Q: The target is catalase, with this sequence: MSYQYDRYLAQHKSNVEAGFRWLQKNLPEITEGSGAEHNIVFAHDQSKTEPDEYGPYDIYFYGGNRSYGVVEDFRKAWLLHIHRNPHHWQYWVLINDDPEEGEIILEMPYCYILEMICDWWSFSWFKGNLLEIFSWYEERKSYIKLHPNTRRLVEDILGRIKNKLGEVIVNEINR

The starting minibinder is: GPTIQELIQQFVEAALEGDLESAIELAKEAIERLERQGDPSSRRKIPRLRRMLEDAERNVAEEAEEAEEMAHGRGRSARFH

A model of the two together, with the target as the first chain:
Amino acid sequence: MSYQYDRYLAQHKSNVEAGFRWLQKNLPEITEGSGAEHNIVFAHDQSKTEPDEYGPYDIYFYGGNRSYGVVEDFRKAWLLHIHRNPHHWQYWVLINDDPEEGEIILEMPYCYILEMICDWWSFSWFKGNLLEIFSWYEERKSYIKLHPNTRRLVEDILGRIKNKLGEVIVNEINR
Amino acid sequence: GPTIQELIQQFVEAALEGDLESAIELAKEAIERLERQGDPSSRRKIPRLRRMLEDAERNVAEEAEEAEEMAHGRGRSARFH
């Protein structure tokens, strides 16, 4: 067991919660009635304590050597993780058996959209740069496979966060 | 030229758009103008702006380090985890 990885997991969960609490305070219209609080605050990433995820993640990120076997074990753990956790967009992508049919991309339920955004935003919280998510999203959005309805919601929510952050920051400076 | 409030607004807008180099320059100018003004209201804004300036400067360094790590396959971010 790695104290470094345990600390990372605790810090990550704290930052996911911090983002959600910020939304509750500043953008309650996004969070009220969403059904997201339990998943975001209490249940987020619980599967990472399972042995088939914990060990491979710990060794890959904190083991100091990414041998072929370590990378392979991590990729399997990552596959398990994204298929166990509906707040990952990959959970909603079906790879079709027929190559002419391509990929089938399903809509994400709203509570999981919020959890996904809080999950992404937690890295901005960790860096102490709440604004970082916006450029990160713009750079990555072509690789993130979302149903059109899901993408509209994601971009609407990110836009509302961006505008509210601007207002909050100006108000804090002028206090 | 812009007022102090216009500089603050421009700083926040640059930061929101990820233009950290412009944000840093705007914050520096806003702080200089607030220092020259010197009244209690202006002086109260300086500590918050200075913290944000320091955060922005640190974030520029962190973004450069992260981009180099990604380019060399050494990235430690688990954002797609």

A: All structures and binding outcomes here are computed predictions, not laboratory measurements.

Q: Step 1 makes L16P and E17D in the binder's first helix. L16 rests against target L131, K162 and G166, and E17 forms a salt bridge with K162. What happens?

A: The predicted effect is strongly negative. D17 keeps the bridge, and P16 touches target L131, F134 and K162. Proline lacks a backbone NH, so it probably disturbs the helix. The starting design remains the incumbent, the best so far.

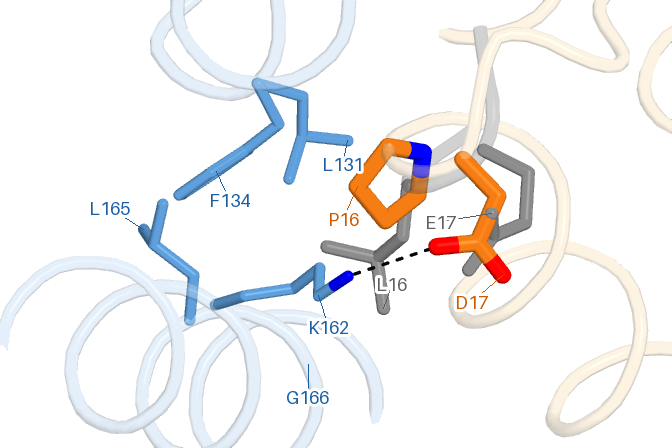
L16P and E17D near target L131, F134 and K162, with old side chains gray, new ones orange and target residues blue. In every panel, a dashed line is a polar contact in that particular model; only those that persist from model to model count as bonds in the text.

Q: Step 2 combines L16P with R58I and E62N, at third-helix positions with no stable target contact. How does it fare?

A: Again the predicted effect is strongly negative. I58 and N62 make no lasting contact, while P16 adds a backbone hydrogen bond to target S135. Proline, common to both steps, is the likeliest cause.

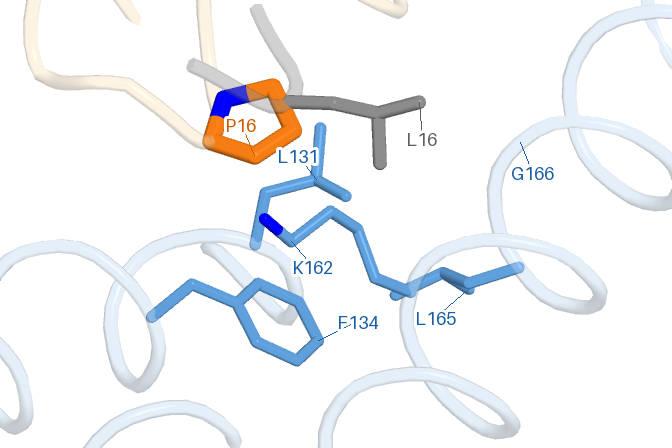
L16P beside target L131, F134 and K162.

Q: Step 3 tries A15V, L16Q and R79Y. A15 grazes target L131. R79, in the binder's tail loop, hydrogen-bonds to target S124 and the W120 backbone, lies against F123 and W136, and pairs with E132 near K127. The result?

A: A large negative predicted effect, with a shifted pose. V15 meets target L131, Q16 bonds to the target K162 backbone, and Y79 makes only a backbone hydrogen bond to target Y8. Losing the arginine's network plausibly matters most.

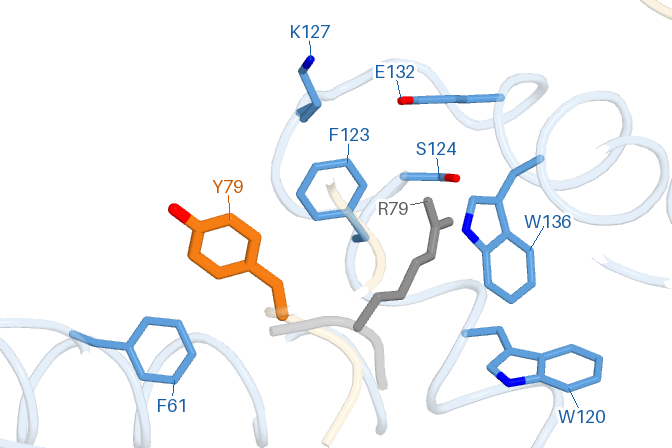
R79Y among target W120, F123, S124, E132 and W136.

Q: Step 4 revisits those positions with A15F, R58H and R79K. What follows?

A: The predicted effect is strongly negative. F15 touches target L131, but neither H58 nor K79 holds a contact. The pose moves, and binder H81 loses two backbone hydrogen bonds. Charge alone seems insufficient at 79: lysine lacks arginine's flat, multiply bonding guanidinium group.

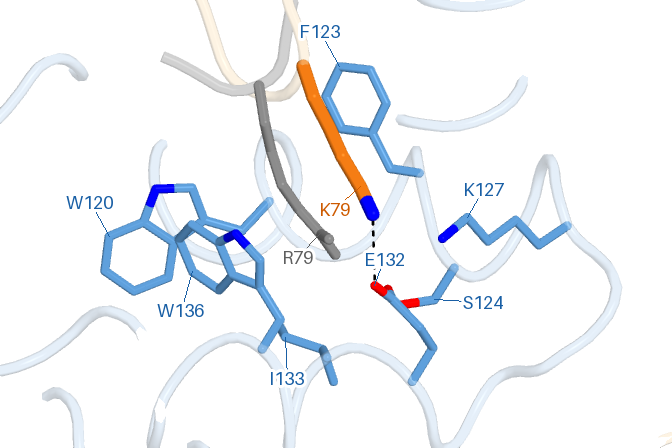
R79K near target F123, S124, E132 and W136.

Q: Step 5 brings N59F and R76Y. N59, in the third helix, brushes target N129, and R76, in the tail, has no steady partner. What changes?

A: The predicted effect is positive, and both substitutions enter the incumbent. F59 lies against target G128 and N129, and Y76 against target W78. Binder K45 and R48 gain hydrogen bonds, though R48 loses its bridge to target E172. Either ring may help by burying more surface.

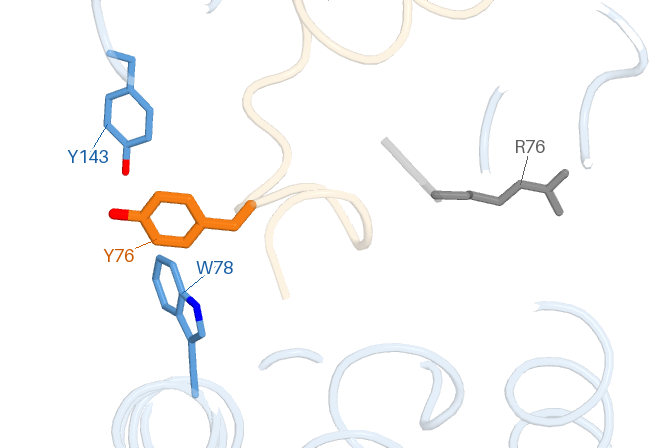
R76Y near target W78 and Y143, with the old binder laid onto the new pose.

Q: Step 6 makes R48Q and E66K in the third helix. R48 bonds to the backbone of target E172, I173 and R175, while E66 pairs with target K127. How does it compare?

A: Here the predicted effect is strongly negative. Q48 retains only contact with target I173, and K66 puts a positive charge beside target K127. Lost hydrogen bonds and repulsion could both contribute.

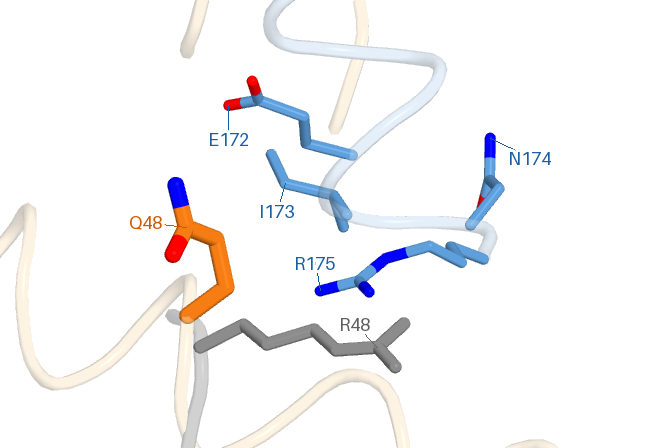
R48Q beside target E172, I173 and R175.

Q: What about step 7, with G18R, F59A and E66R? G18, in a loop, skims target S135, F59 covers target G128 and N129, and E66 has its salt bridge.

A: The predicted effect is negative, and large. R18 reaches target S135, but A59 loses the ring's contacts and R66 faces target K127. Charge reversal at 66 is again a suspect, though not isolated.

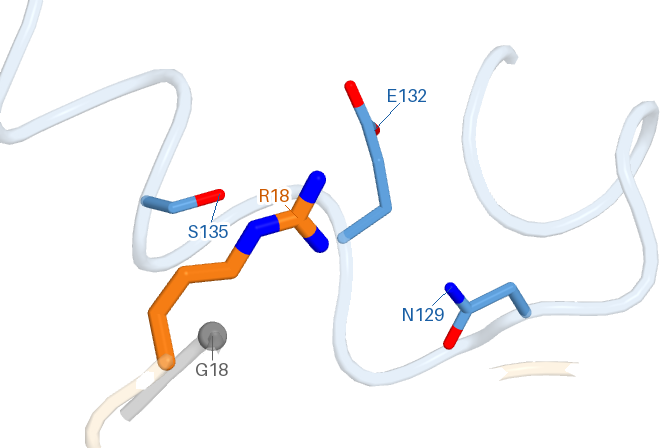
G18R near target N129, E132 and S135.

Q: Step 8 introduces M52H in the third helix and S77D and H81N in the tail. M52 touches target I169 and I173, and S77 has no stable partner. Binder H81 makes backbone hydrogen bonds with target K48, Y57 and H81, and lies against Y57, F74 and W78. The outcome?

A: The predicted effect is positive, so all three are carried forward. H52 keeps the packing and bonds to target E172. D77 gains a hydrogen bond to target W136 and a salt bridge with R140. N81 preserves most of the old contacts. The added polar pairings probably explain the gain, but their shares are unknown.

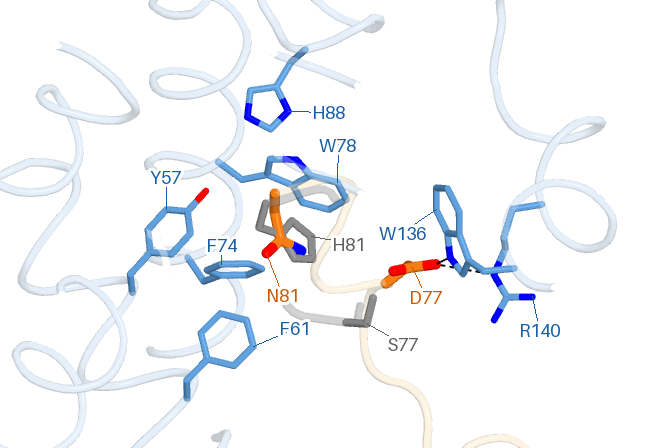
H81N and S77D with target Y57, F74, W78, W136 and R140.

Q: Step 9 tests F11I, R48P and E66K. F11, in the first helix, grazes target I173, R48 bonds to the target backbone at I173 and R175, and E66 pairs with target K127. What results?

A: A negative predicted effect. I11 has no steady contact, P48 touches target E172 and I173 without hydrogen bonds, and K66 hardly reaches target K127. Proline probably strains the helix, while a new bridge from binder E63 to target K127 may soften the loss.

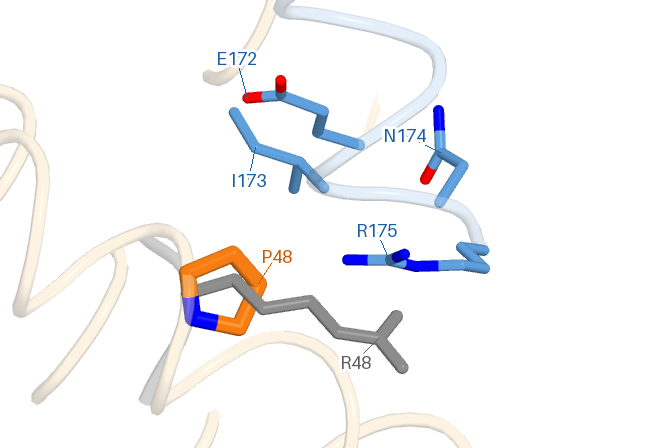
R48P beside target E172, I173 and R175.

Q: Step 10 makes M70Q, where the third helix just reaches target R140, and G75Y, at a tail position without stable contacts. What does that do?

A: The predicted effect is neutral, so the incumbent stays. Q70 still only brushes target R140, and Y75 finds no partner. Binder Y76 loses several contacts at no evident cost.

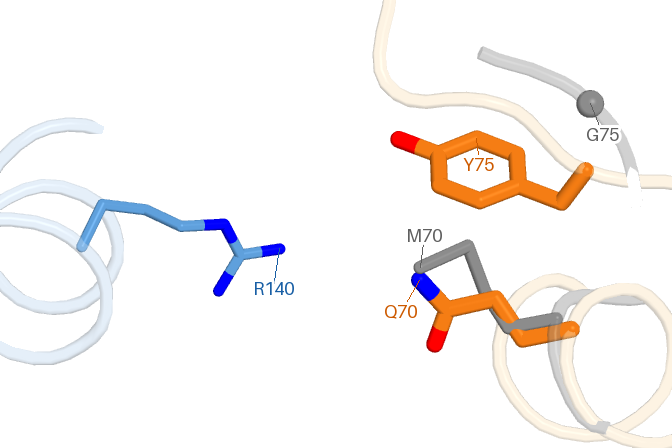
G75Y and M70Q with target R140, the old binder overlaid on the new pose.

Q: Step 11 combines F59Y, F80A and N81D. F59 covers target G128 and N129. F80 nestles against target W89, W136 and I144, with backbone bonds to W78 and Q90. N81 contacts target K48, Y57, F74 and W78. How does it go?

A: The predicted effect is negative, and the pose shifts. Y59 touches target K127, N129 and E132, A80 scarcely touches anything, and D81 has only a bridge to target K48. Losing packing at both terminal positions may unseat the tail.

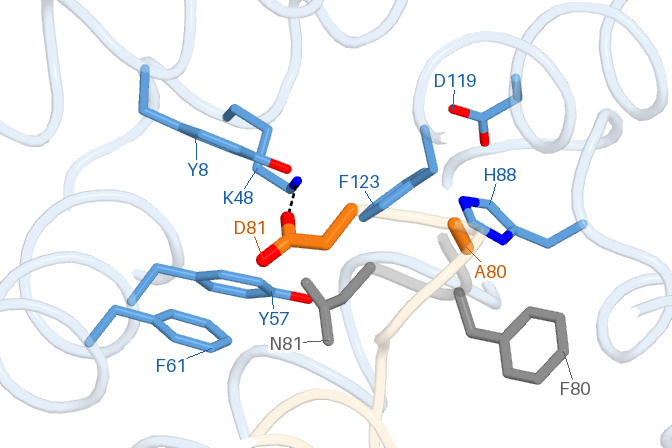
N81D and F80A near target K48, Y57, H88 and F123, the old binder overlaid on the new pose.

Q: Step 12 pairs F80L with K45I. K45, in the third helix, touches target I173 and bonds to N174. What is the outcome?

A: The predicted effect is about neutral. I45 barely reaches those residues, while L80 fits against target W136, Y143 and I144. Leucine seems an adequate hydrophobic replacement, and the lysine's bond looks dispensable.

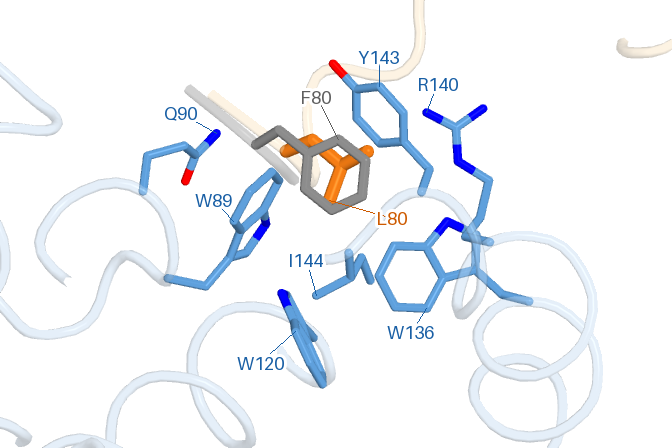
F80L among target W136, Y143 and I144.

Q: And step 13, with F80Y plus E13Q, at a first-helix position without a steady partner?

A: Its predicted effect is also neutral. Q13 remains unengaged, and Y80 lies against target W136, R140 and I144, keeping the backbone bond to W78. The similar ring apparently does similar work.

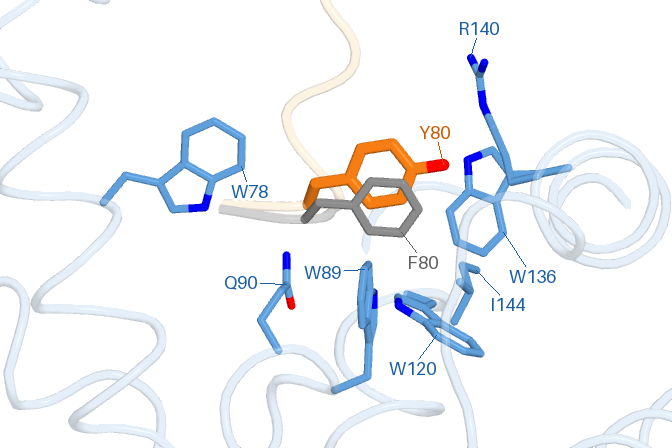
F80Y among target W78, W136, R140 and I144.

Q: Step 14 makes R51F, Y76R and A78R. R51, in the third helix, pairs with target E172. Y76 touches target Y60, F74 and W78 and bonds to R75, and A78 touches target F123. What happens?

A: The predicted effect comes out neutral. F51 loses the bridge, R76 meets target F61 and the like-charged R66, and R78 spans target Y8, F61 and F123 while bonding to Y62. Gains at 78 may offset the losses.

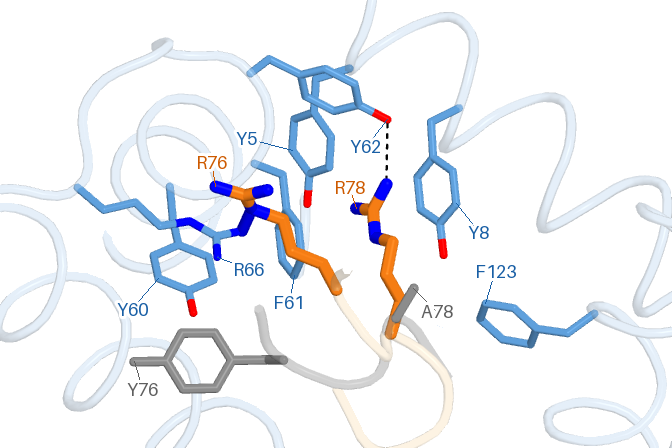
Y76R and A78R near target Y8, F61, Y62 and R66, the old binder overlaid on the new pose.

Q: Step 15 joins F80R with L49M, where the third helix grazes target I173. How does that compare?

A: The predicted effect is essentially neutral. M49 settles against target I173, while R80 only skims target W78 and H88. The contacts do not explain why losing the ring costs so little.

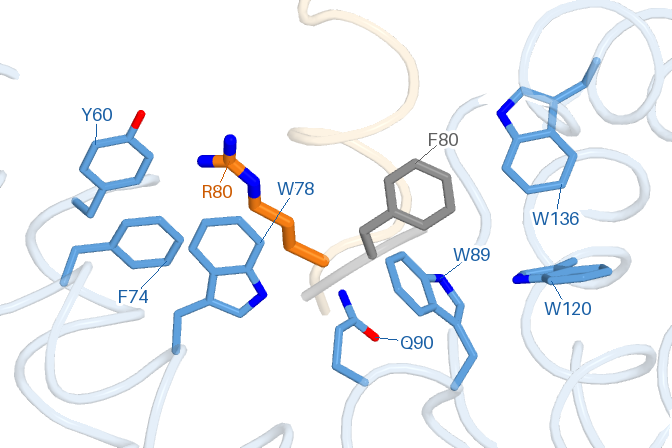
F80R near target W78, W89 and W136.

Q: Step 16 tries Y76F, A78R and N81Q, all at tail positions that touch target aromatic rings. What follows?

A: A neutral predicted effect. F76 meets target Y60 and F61, R78 repeats its step 14 contacts, and Q81 keeps the backbone bonds to target K48 and Y57. Binder R79 loses its bond to target S124, so gains and losses may cancel.

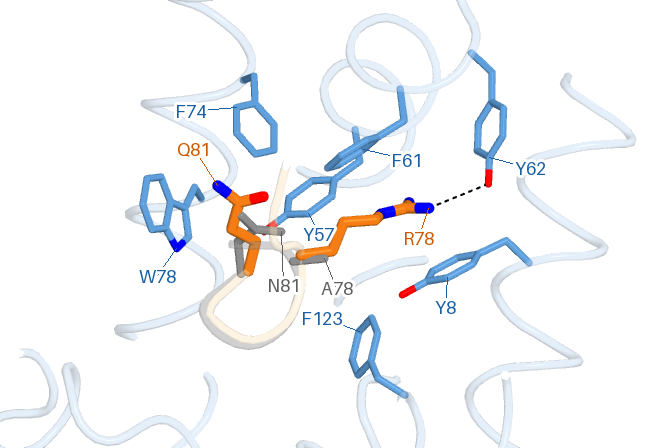
N81Q and A78R with target Y8, Y57, F61, Y62 and W78.

Q: Step 17 makes Q9A and L16Q in the first helix. Q9 brushes target V170, and L16 rests on target L131, K162 and G166. The result?

A: The predicted effect is neutral. A9 has no lasting contact, while Q16 touches target L131 and bonds to the K162 backbone. Glutamine suits a helix, which suggests that proline was the trouble at 16 and that step 3 suffered from its other substitutions.

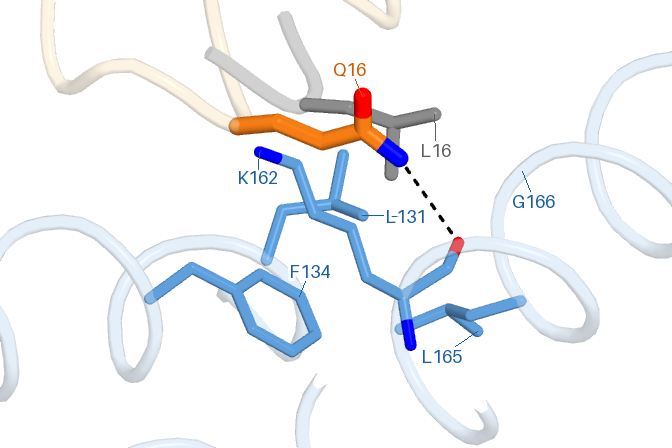
L16Q beside target L131, K162 and G166.

Q: Which design is best overall?

A: The step 8 incumbent, carrying M52H, N59F, R76Y, S77D and H81N. It is predicted to bind better than the start, with a confidently modelled interface: GPTIQELIQQFVEAALEGDLESAIELAKEAIERLERQGDPSSRRKIPRLRRHLEDAERFVAEEAEEAEEMAHGRGYDARFN

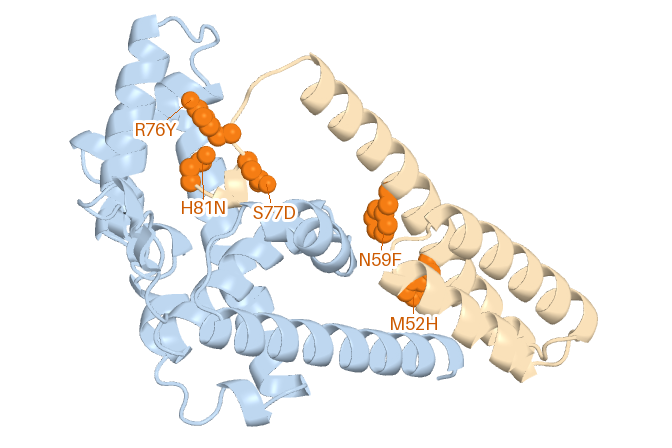
The final complex, with the target pale blue, the binder pale orange and side chains that differ from the start as orange spheres.

Q: What does this target want from a binder?

A: The predictions favor a tail lodged among the target's aromatic residues, with arginine at binder position 79 reaching target W120, S124 and E132. They also favor aromatic rings at 59 and 76, and the group H52, D77 and N81, which adds polar links to target E172, W136 and R140. Because substitutions come in groups, individual credit remains an inference.

On the helices, the favored design keeps hydrophobic I8, V12 and L16 against the target helix spanning K162 to I173, arginine at 48 for bonds to the target backbone, and an acid at 66 facing target K127. Position 80 tolerates several large side chains, and 76 is also permissive. The predictions disfavor designs with proline at 16 or 48, a positive charge at 66, tyrosine or lysine at 79, or alanine at 80 combined with aspartate at 81.